# Substitutions in a minibinder against a Lentisphaerota Se/S carrier-like protein

The target is a putative Se/S carrier protein-like domain-containing protein from Lentisphaerota, possibly just one domain of it.

Target sequence: MSNKILLTFNSTRDVILAEKECKKNGFECIAVPTPREYSSRCGIALEVPITLKEVVIELMKKTKRPFSYYLKN

Starting minibinder, 92 residues: PRYLTLEEIDEFSKRQFKRFEEEFEEALSRAKKKQVDGLYAIRDSFRSLARNMIRSAKEAPPEEYEEYIQIVRNIRVAAKEIMEDIVEGLLQ

The predicted pose of the binder on its target:
């Protein structure tokens, strides 16, 4: 089973703001190059542990900025 | 085609970090007291994102180095724009 999720965004601005929000809430996230099999407009994605999936997705929804997520494996 | 070297990535990275610090100090000089924490948060985010991308670049094949350089530059440009928005009161 996958142990991480991948968050993708439409812009580099959105990646920066998302990473900032994760840090503000103490949620582990790591910026990685977006793998080619996943859709992304800006080439940067955030990896998040699967254990944080629900809280991070709710946090991203509150920002009202577009994002997608995928189970990474 | 000629690919960039690891030394060229290091030199580019140093220039991007130096330019960012200059842009941060300029924004900080114009910031109101309530905006200062926001600017430091963006500084932390830039450093984290850029360092992760540079680390990824050094593990990548040389033909991908140009793409990583562009990603690091884009991070700096976007962080600058966010800091300007903060100082101008368009973002908290």
């Amino acid at each position: 089973m996958s142990n991480k999720i991948l968050l993708t965004f439409n812009s580099t601005r959105d990646v920066i703001l998302a990473e900032k929000e994760c840090k503000k809430n103490g949620f582990e996230c790591i910026a990685v190059p977006t793998p080619r099999e996943y859709s992304s407009r800006c080439g940067i994605a955030l990896e998040v542990p699967i254990t944080l999936k629900e809280v991070v997705i709710e946090l991203m929804k509150k920002t009202k900025r577009p994002f997608s997520y995928y189970l990474k494996n | 085609p000629r690919y960039l070297t690891l030394e060229e990535i290091d030199e580019f990275s140093k220039r991007q970090f130096k330019r960012f610090e200059e842009e941060f100090e300029e924004a900080l000089s114009r910031a109101k007291k309530k905006q200062v924490d926001g600017l430091y948060a963006i500084r932390d985010s830039f450093r984290s994102l850029a360092r992760n991308m540079i680390r990824s670049a050094k593990e990548a094949p040389p033909e991908e180095y140009e793409e990583y350089i562009q990603i690091v530059r884009n991070i700096r440009v976007a962080a600058k724009e966010i800091m300007e928005d903060i100082v101008e009161g368009l973002l908290q």

The site spans a target helix, bearing Thr12, Arg13, Val15, Ile16, Leu17, Glu19, Lys20 and Lys23, and a nonpolar strand surface formed by Ile30 through Pro33, Ile44 and Leu46. The binder meets it with its second and third helices.

Every verdict on binding comes from a prediction, and the structures too are computed rather than measured. Each variant is compared with the parent sequence, the best design so far, and its substitutions carry forward only where stated.

## L91I

Q: Binder loop residue Leu91 grazes target Arg13 and Leu17. Is binding preserved in the L91I variant?

A: Yes, predicted binding is essentially preserved. Ile91 brushes only target Arg13, suggesting that the faint contact with Leu17 matters little.

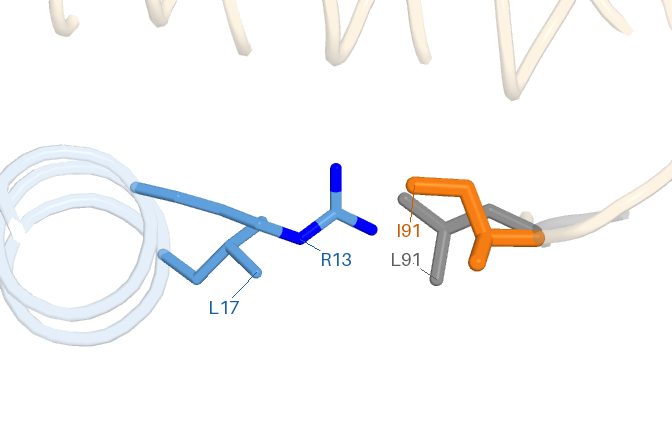
L91I, with the old side chain in gray, the new one in orange, and target Arg13 and Leu17 in blue. The close-ups each come from a single predicted structure, whose polar contacts are dashed; the text follows the consensus of the predictions, so the two can differ.

## L91F

Q: Binder Leu91 lies just within reach of target Arg13 and Leu17. Can you tell me whether binding gets worse or better with L91F?

A: Most likely neither, by prediction. Phe91 rests against both residues, and binder Ile42 settles against target Lys20, but the added contact brings no clear benefit.

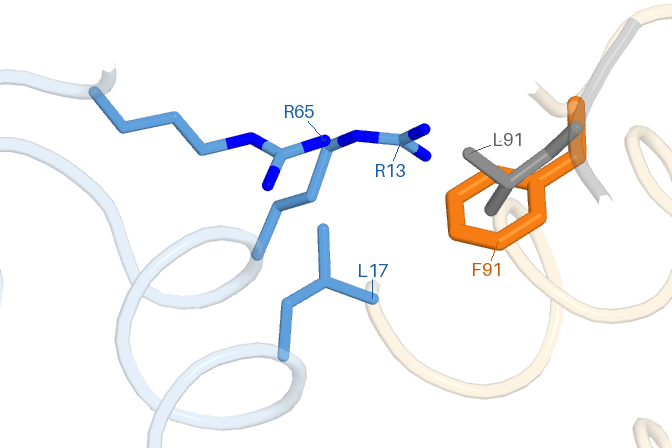
L91F beside target Arg13, Leu17 and Arg65.

## I42V

Q: Binder Ile42, in helix 2, skims target Ile16 and Lys20. I'm tempted to drop I42V from the panel. Would that mean missing a better binder?

A: No, drop it; predicted binding declines. Val42 has no lasting target contact, and the binder docks differently. Isoleucine's shape may help support the original arrangement.

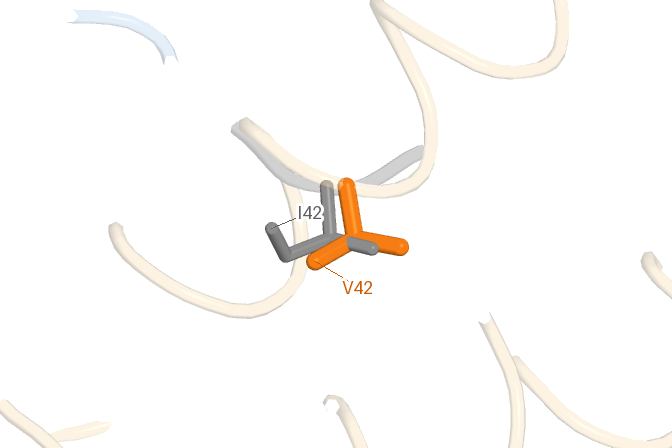
I42V, with the old binder laid onto the new pose and no target residue close enough to draw.

## M53I

Q: Binder Met53, in helix 2, lies against target Ala31, Val32 and Pro33. Say we engineered M53I into the binder. Gain, loss, or no real change?

A: A predicted gain, and M53I joins the parent sequence. Ile53 touches the same residues, so contacts alone don't explain it. A less flexible, branched side chain may fit this nonpolar strand at a lower cost in lost motion.

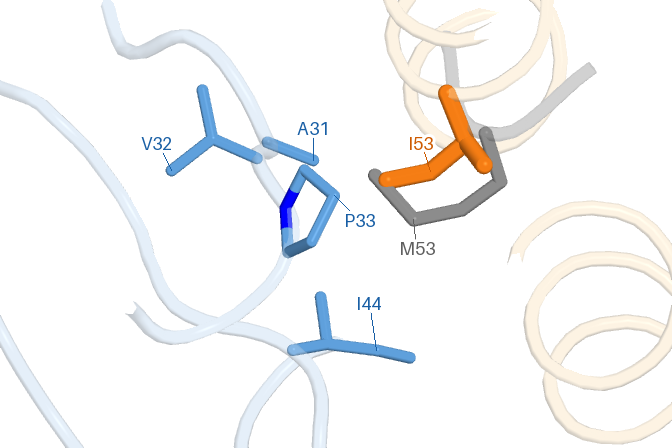
M53I beside target Ala31, Val32, Pro33 and Ile44.

## A41L and I42L

Q: In binder helix 2, Ala41 rests on target Lys20, while Ile42 grazes target Ile16 and Lys20. Would you estimate that A41L with I42L improves, impairs, or maintains binding?

A: It likely impairs binding, as modelled. Leu41 extends to target Lys24 as well, and Leu42 keeps the faint contacts. Binder Gln92 gains a backbone hydrogen bond to target Lys20, but binder Asp44 and Asn52 lose hydrogen bonds to target Lys23 and Ala31, respectively. The helix may sit less well, though neither substitution can be blamed alone.

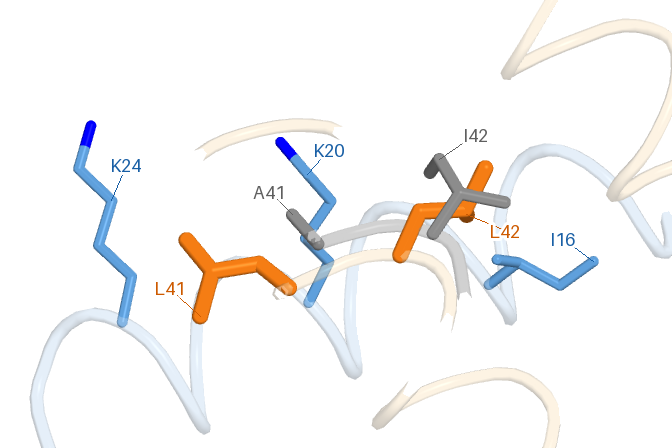
A41L and I42L beside target Ile16, Lys20 and Lys24.

## L49Q

Q: Binder Leu49, in helix 2, nestles among target Ile16, Glu19 and Ala31. Is binding preserved in the L49Q variant?

A: Yes, it is essentially preserved in the prediction. Gln49 keeps those neighbors, reaches target Ile44 and hydrogen-bonds to target Glu19, while binder Glu64 forms a salt bridge with target Arg36. Losses may offset this: binder Asp44 releases target Lys23, and binder Asn52 stops packing against target Ile30 and Ala31.

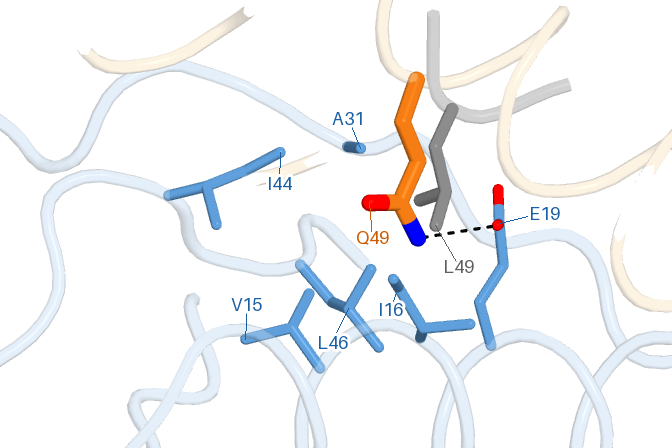
L49Q among target Val15, Ile16, Glu19, Ala31, Ile44 and Leu46.

## S13Q and R15E

Q: Binder Ser13 and Arg15, in helix 1, make no sustained target contact. Does binding get worse or better with S13Q and R15E together?

A: Better, the prediction suggests, and both enter the parent sequence. Neither new residue engages the target, though binder Ile42 now presses on target Lys20. Altered helix stability or overall charge might be responsible, but the two contributions cannot be separated.

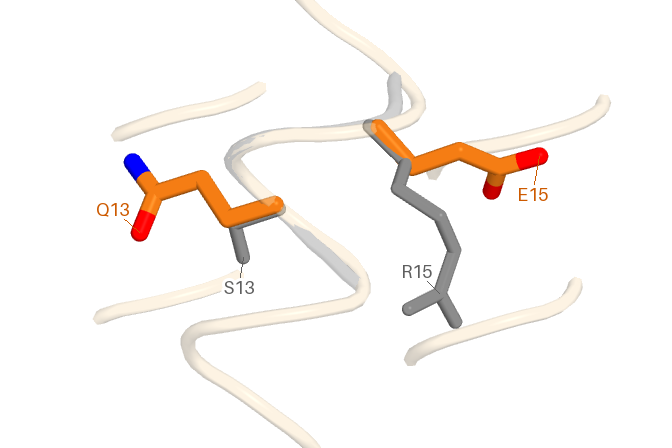
S13Q and R15E, with no target residue near enough to show.

## I82F

Q: Binder Ile82, in helix 3, sits against target Arg13, Ile16 and Leu17. If I dropped I82F, would I miss a better binder?

A: No, drop it; computed binding declines. Phe82 keeps the same partners, and binder Leu49 adds target Val15. The bulky, flat ring probably fits this patch less comfortably than isoleucine.

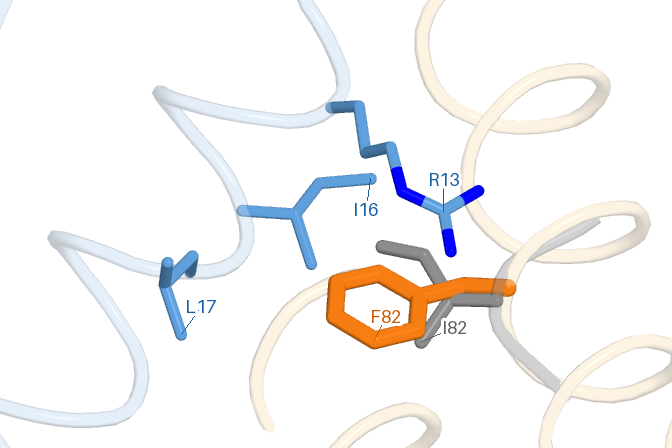
I82F beside target Arg13, Ile16 and Leu17.

## N52S and I82A

Q: Binder Asn52, in helix 2, contacts target Ile30 and Ala31, and binder Ile82 covers target Arg13, Ile16 and Leu17. Say we introduced N52S and I82A. Gain, loss, or no real change?

A: A large predicted loss. Ser52 retains only target Ala31, Ala82 scarcely reaches target Arg13, and binder Ile42 eases off target Lys20. Shortening both side chains probably leaves both halves of the site underpacked, though each one's share is unknown.

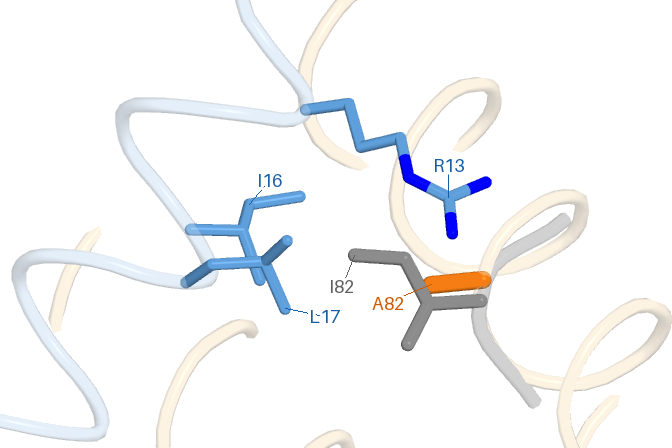
I82A beside target Arg13, Ile16 and Leu17.

## L91I on the current parent sequence

Q: Binder Leu91 still grazes target Arg13 and Leu17, but the parent sequence now carries M53I, S13Q and R15E. Does L91I improve, impair, or maintain binding here?

A: It likely improves predicted binding, and it is kept. Ile91 again only brushes target Arg13, and binder Ile42 loses its packing against target Lys20. These contacts don't explain the gain, but the earlier neutral result suggests that the effect depends on the surrounding sequence.

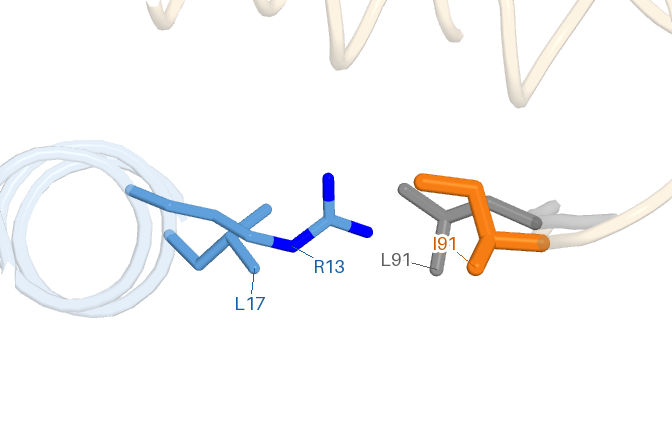
L91I beside target Arg13 and Leu17.

## L49E and I71T

Q: Binder Leu49 contacts target Ile16, Glu19 and Ala31, while binder Ile71, in helix 3, leans on target Ile44. Is binding preserved with L49E and I71T?

A: No, it is predicted to be reduced. Glu49 contacts target Glu19, Ala31 and Ile44, bringing two negative charges together, and Thr71 only skims target Gly43 and Ile44. Binder Ser45 and Ser48 lose their hydrogen bonds to target Glu19, as does binder Asp44 to target Lys23, although binder Ile75 gains target Thr12. Because glutamine is tolerated at position 49, repulsion is a plausible cause, but thinner packing at 71 may contribute.

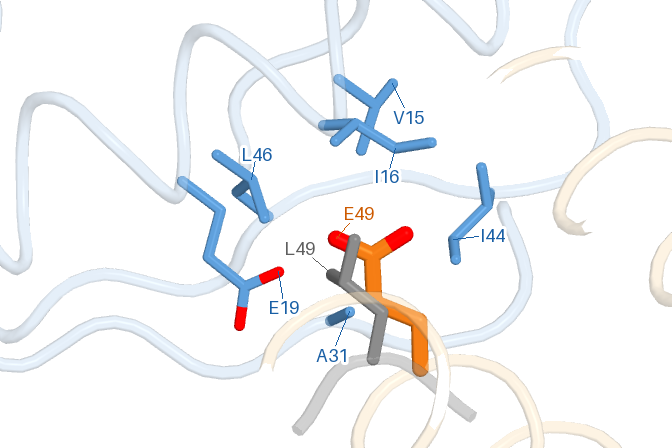
L49E among target Val15, Ile16, Glu19, Ala31, Ile44 and Leu46.

## I69M

Q: Binder Ile69, in helix 3, has no regular target partner. Can you tell me, please, whether binding gets worse or better with I69M?

A: Much worse, according to the prediction. Met69 has no such partner either. Binder Ile75 gains target Thr12, and binder Asp44 loses its backbone hydrogen bond to target Lys23. These shifts hardly explain so large a drop; the binder's own packing may be disturbed.

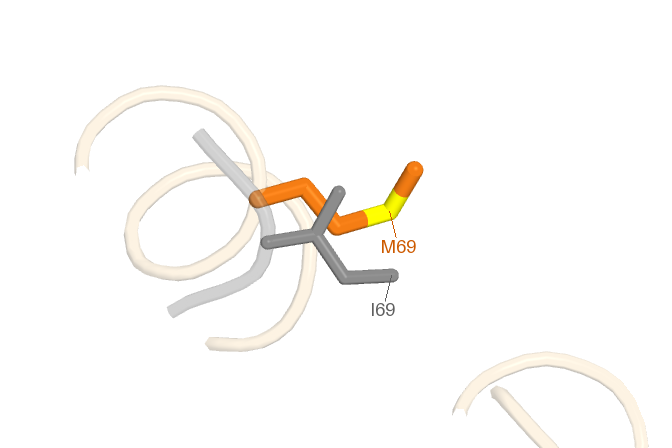
I69M, with no target residue within drawing distance.

## R2N and S48T

Q: Binder loop residue Arg2 makes no stable target contact, while Ser48, in helix 2, hydrogen-bonds to target Glu19. I'm tempted to drop the variant with R2N and S48T. Would I miss a better binder?

A: No, it is expected to bind about the same. Asn2 stays uninvolved, Thr48 rests on target Glu19 and hydrogen-bonds to target Lys23, and binder Ile71 gains target Pro33. With two substitutions, this result doesn't establish that each is neutral.

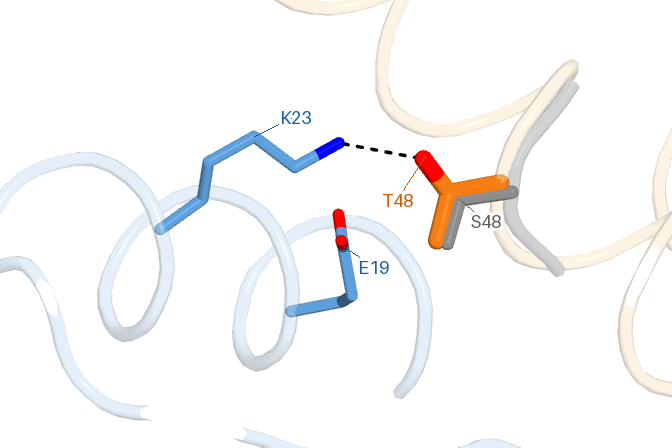
S48T beside target Glu19 and Lys23.

## L49M

Q: Binder Leu49 touches target Ile16, Glu19 and Ala31. Say we engineered in L49M. Gain, loss, or no real change?

A: No real change is predicted. Met49 contacts target Val15, Ile16, Ala31 and Ile44, and binder Ile71 and Ile75 gain target Gly43 and Thr12, respectively. Meanwhile, binder Asp44 and Ser48 lose their hydrogen bonds to the target, and binder Asn52 leaves target Ile30. Added packing may balance the lost polar contacts.

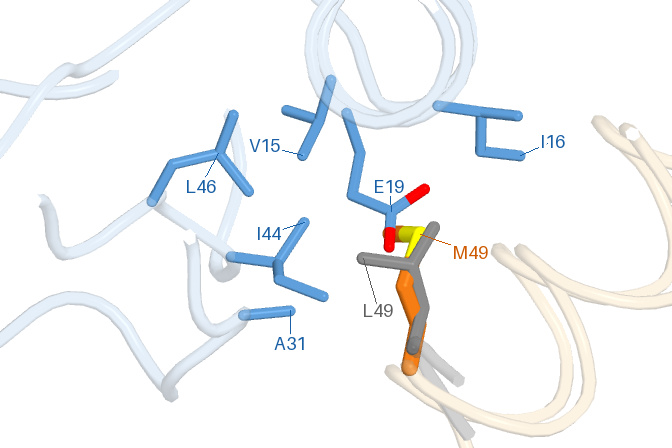
L49M among target Val15, Ile16, Glu19, Ala31, Ile44 and Leu46.

## E25K

Q: Binder Glu25, in helix 1, has no persistent target contact. Would you estimate that E25K improves, impairs, or maintains binding?

A: It likely impairs binding, by a large computed margin. Lys25 doesn't engage the target either, and binder Ile53 loses a contact with target Ile44. That explains little; reversing the charge may unsettle the binder's fold or weaken attraction to this lysine-rich target.

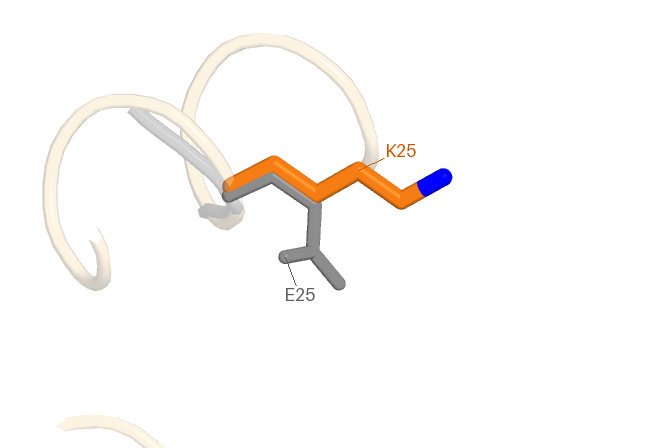
E25K, with no target residue close enough to appear.

## S48T and Y65R

Q: Binder Ser48 hydrogen-bonds to target Glu19, while binder Tyr65, in helix 3, makes no lasting target contact. Is binding preserved with S48T and Y65R?

A: Preserved and improved, by prediction, and both join the parent sequence. Thr48 again lies against target Glu19 and hydrogen-bonds to target Lys23, while binder Arg65 finds no steady partner. Binder Leu49 loses target Ala31, and binder Asn52 loses target Ile30. Since S48T brings no gain alongside R2N, the benefit may come from Y65R or the pairing, but neither is tested alone.

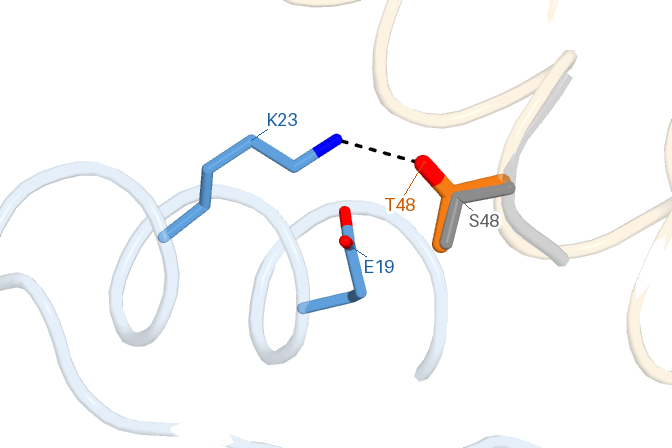
S48T with target Glu19 and Lys23.

## S45T and N74Q

Q: Binder Ser45, in helix 2, hydrogen-bonds to target Glu19, and binder Asn74, in helix 3, grazes target Thr12. Does binding get worse or better with S45T and N74Q?

A: Far worse, as modelled. Thr45 keeps the hydrogen bond and presses on target Ile16 and Glu19, Gln74 still grazes target Thr12, and binder Leu49 regains target Ala31. No lost contact explains the drop. Threonine's extra methyl may crowd the interface, but N74Q cannot be ruled out.

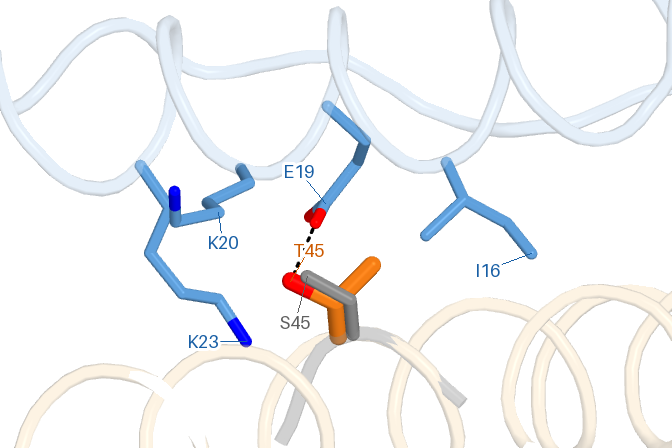
S45T beside target Ile16, Glu19, Lys20 and Lys23.

## What the predictions favor

The best design carries S13Q, R15E, S48T, M53I, Y65R and L91I. It is predicted to bind far better than the start, with a confidently modelled interface.

Final sequence: PRYLTLEEIDEFQKEQFKRFEEEFEEALSRAKKKQVDGLYAIRDSFRTLARNIIRSAKEAPPEEREEYIQIVRNIRVAAKEIMEDIVEGLIQ

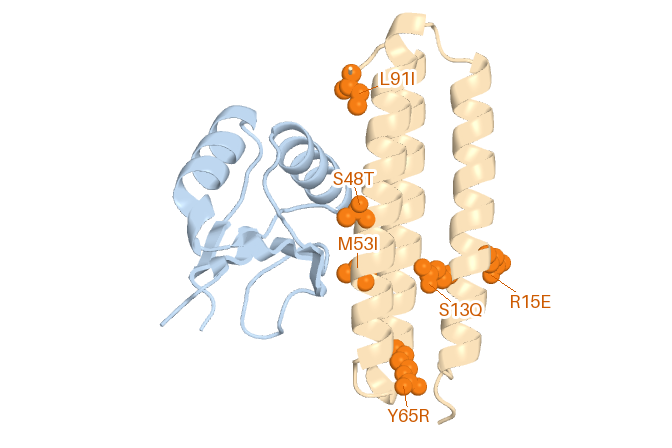
The final complex, with the target pale blue, the binder pale orange and side chains that differ from the start as orange spheres.

Over the target's strands, the predictions favor mostly nonpolar cover. Binder Ile53, preferred to methionine, spans target Ala31 through Pro33. Binder Ser56 and Tyr68 also meet Pro33, binder Ile71 and Ile75 cover target Ile44, and binder Asn52 hydrogen-bonds to the backbone of target Ala31.

Along the target helix, they favor a medium-sized aliphatic residue at binder position 82, against target Arg13, Ile16 and Leu17, with binder Asp85 forming a salt bridge to that arginine. Small binder residues Ala41 and Ala78 sit against target Lys20 and Thr12, respectively. Short hydroxyl side chains serve the charged patch, binder Ser45 bonding to target Glu19 and binder Thr48 to target Lys23, which also meets the backbone of binder Asp44. Binder position 49 accepts leucine, methionine or glutamine.

On the binder, the predictions disfavor phenylalanine at 82 and valine at 42. Judging from paired substitutions, they also caution against an acid at 49, trimming 52 and 82, and added bulk at 41 or 45. They favor keeping Glu25 and Ile69, although neither steadily touches the target, and they do not reliably reward extra contacts.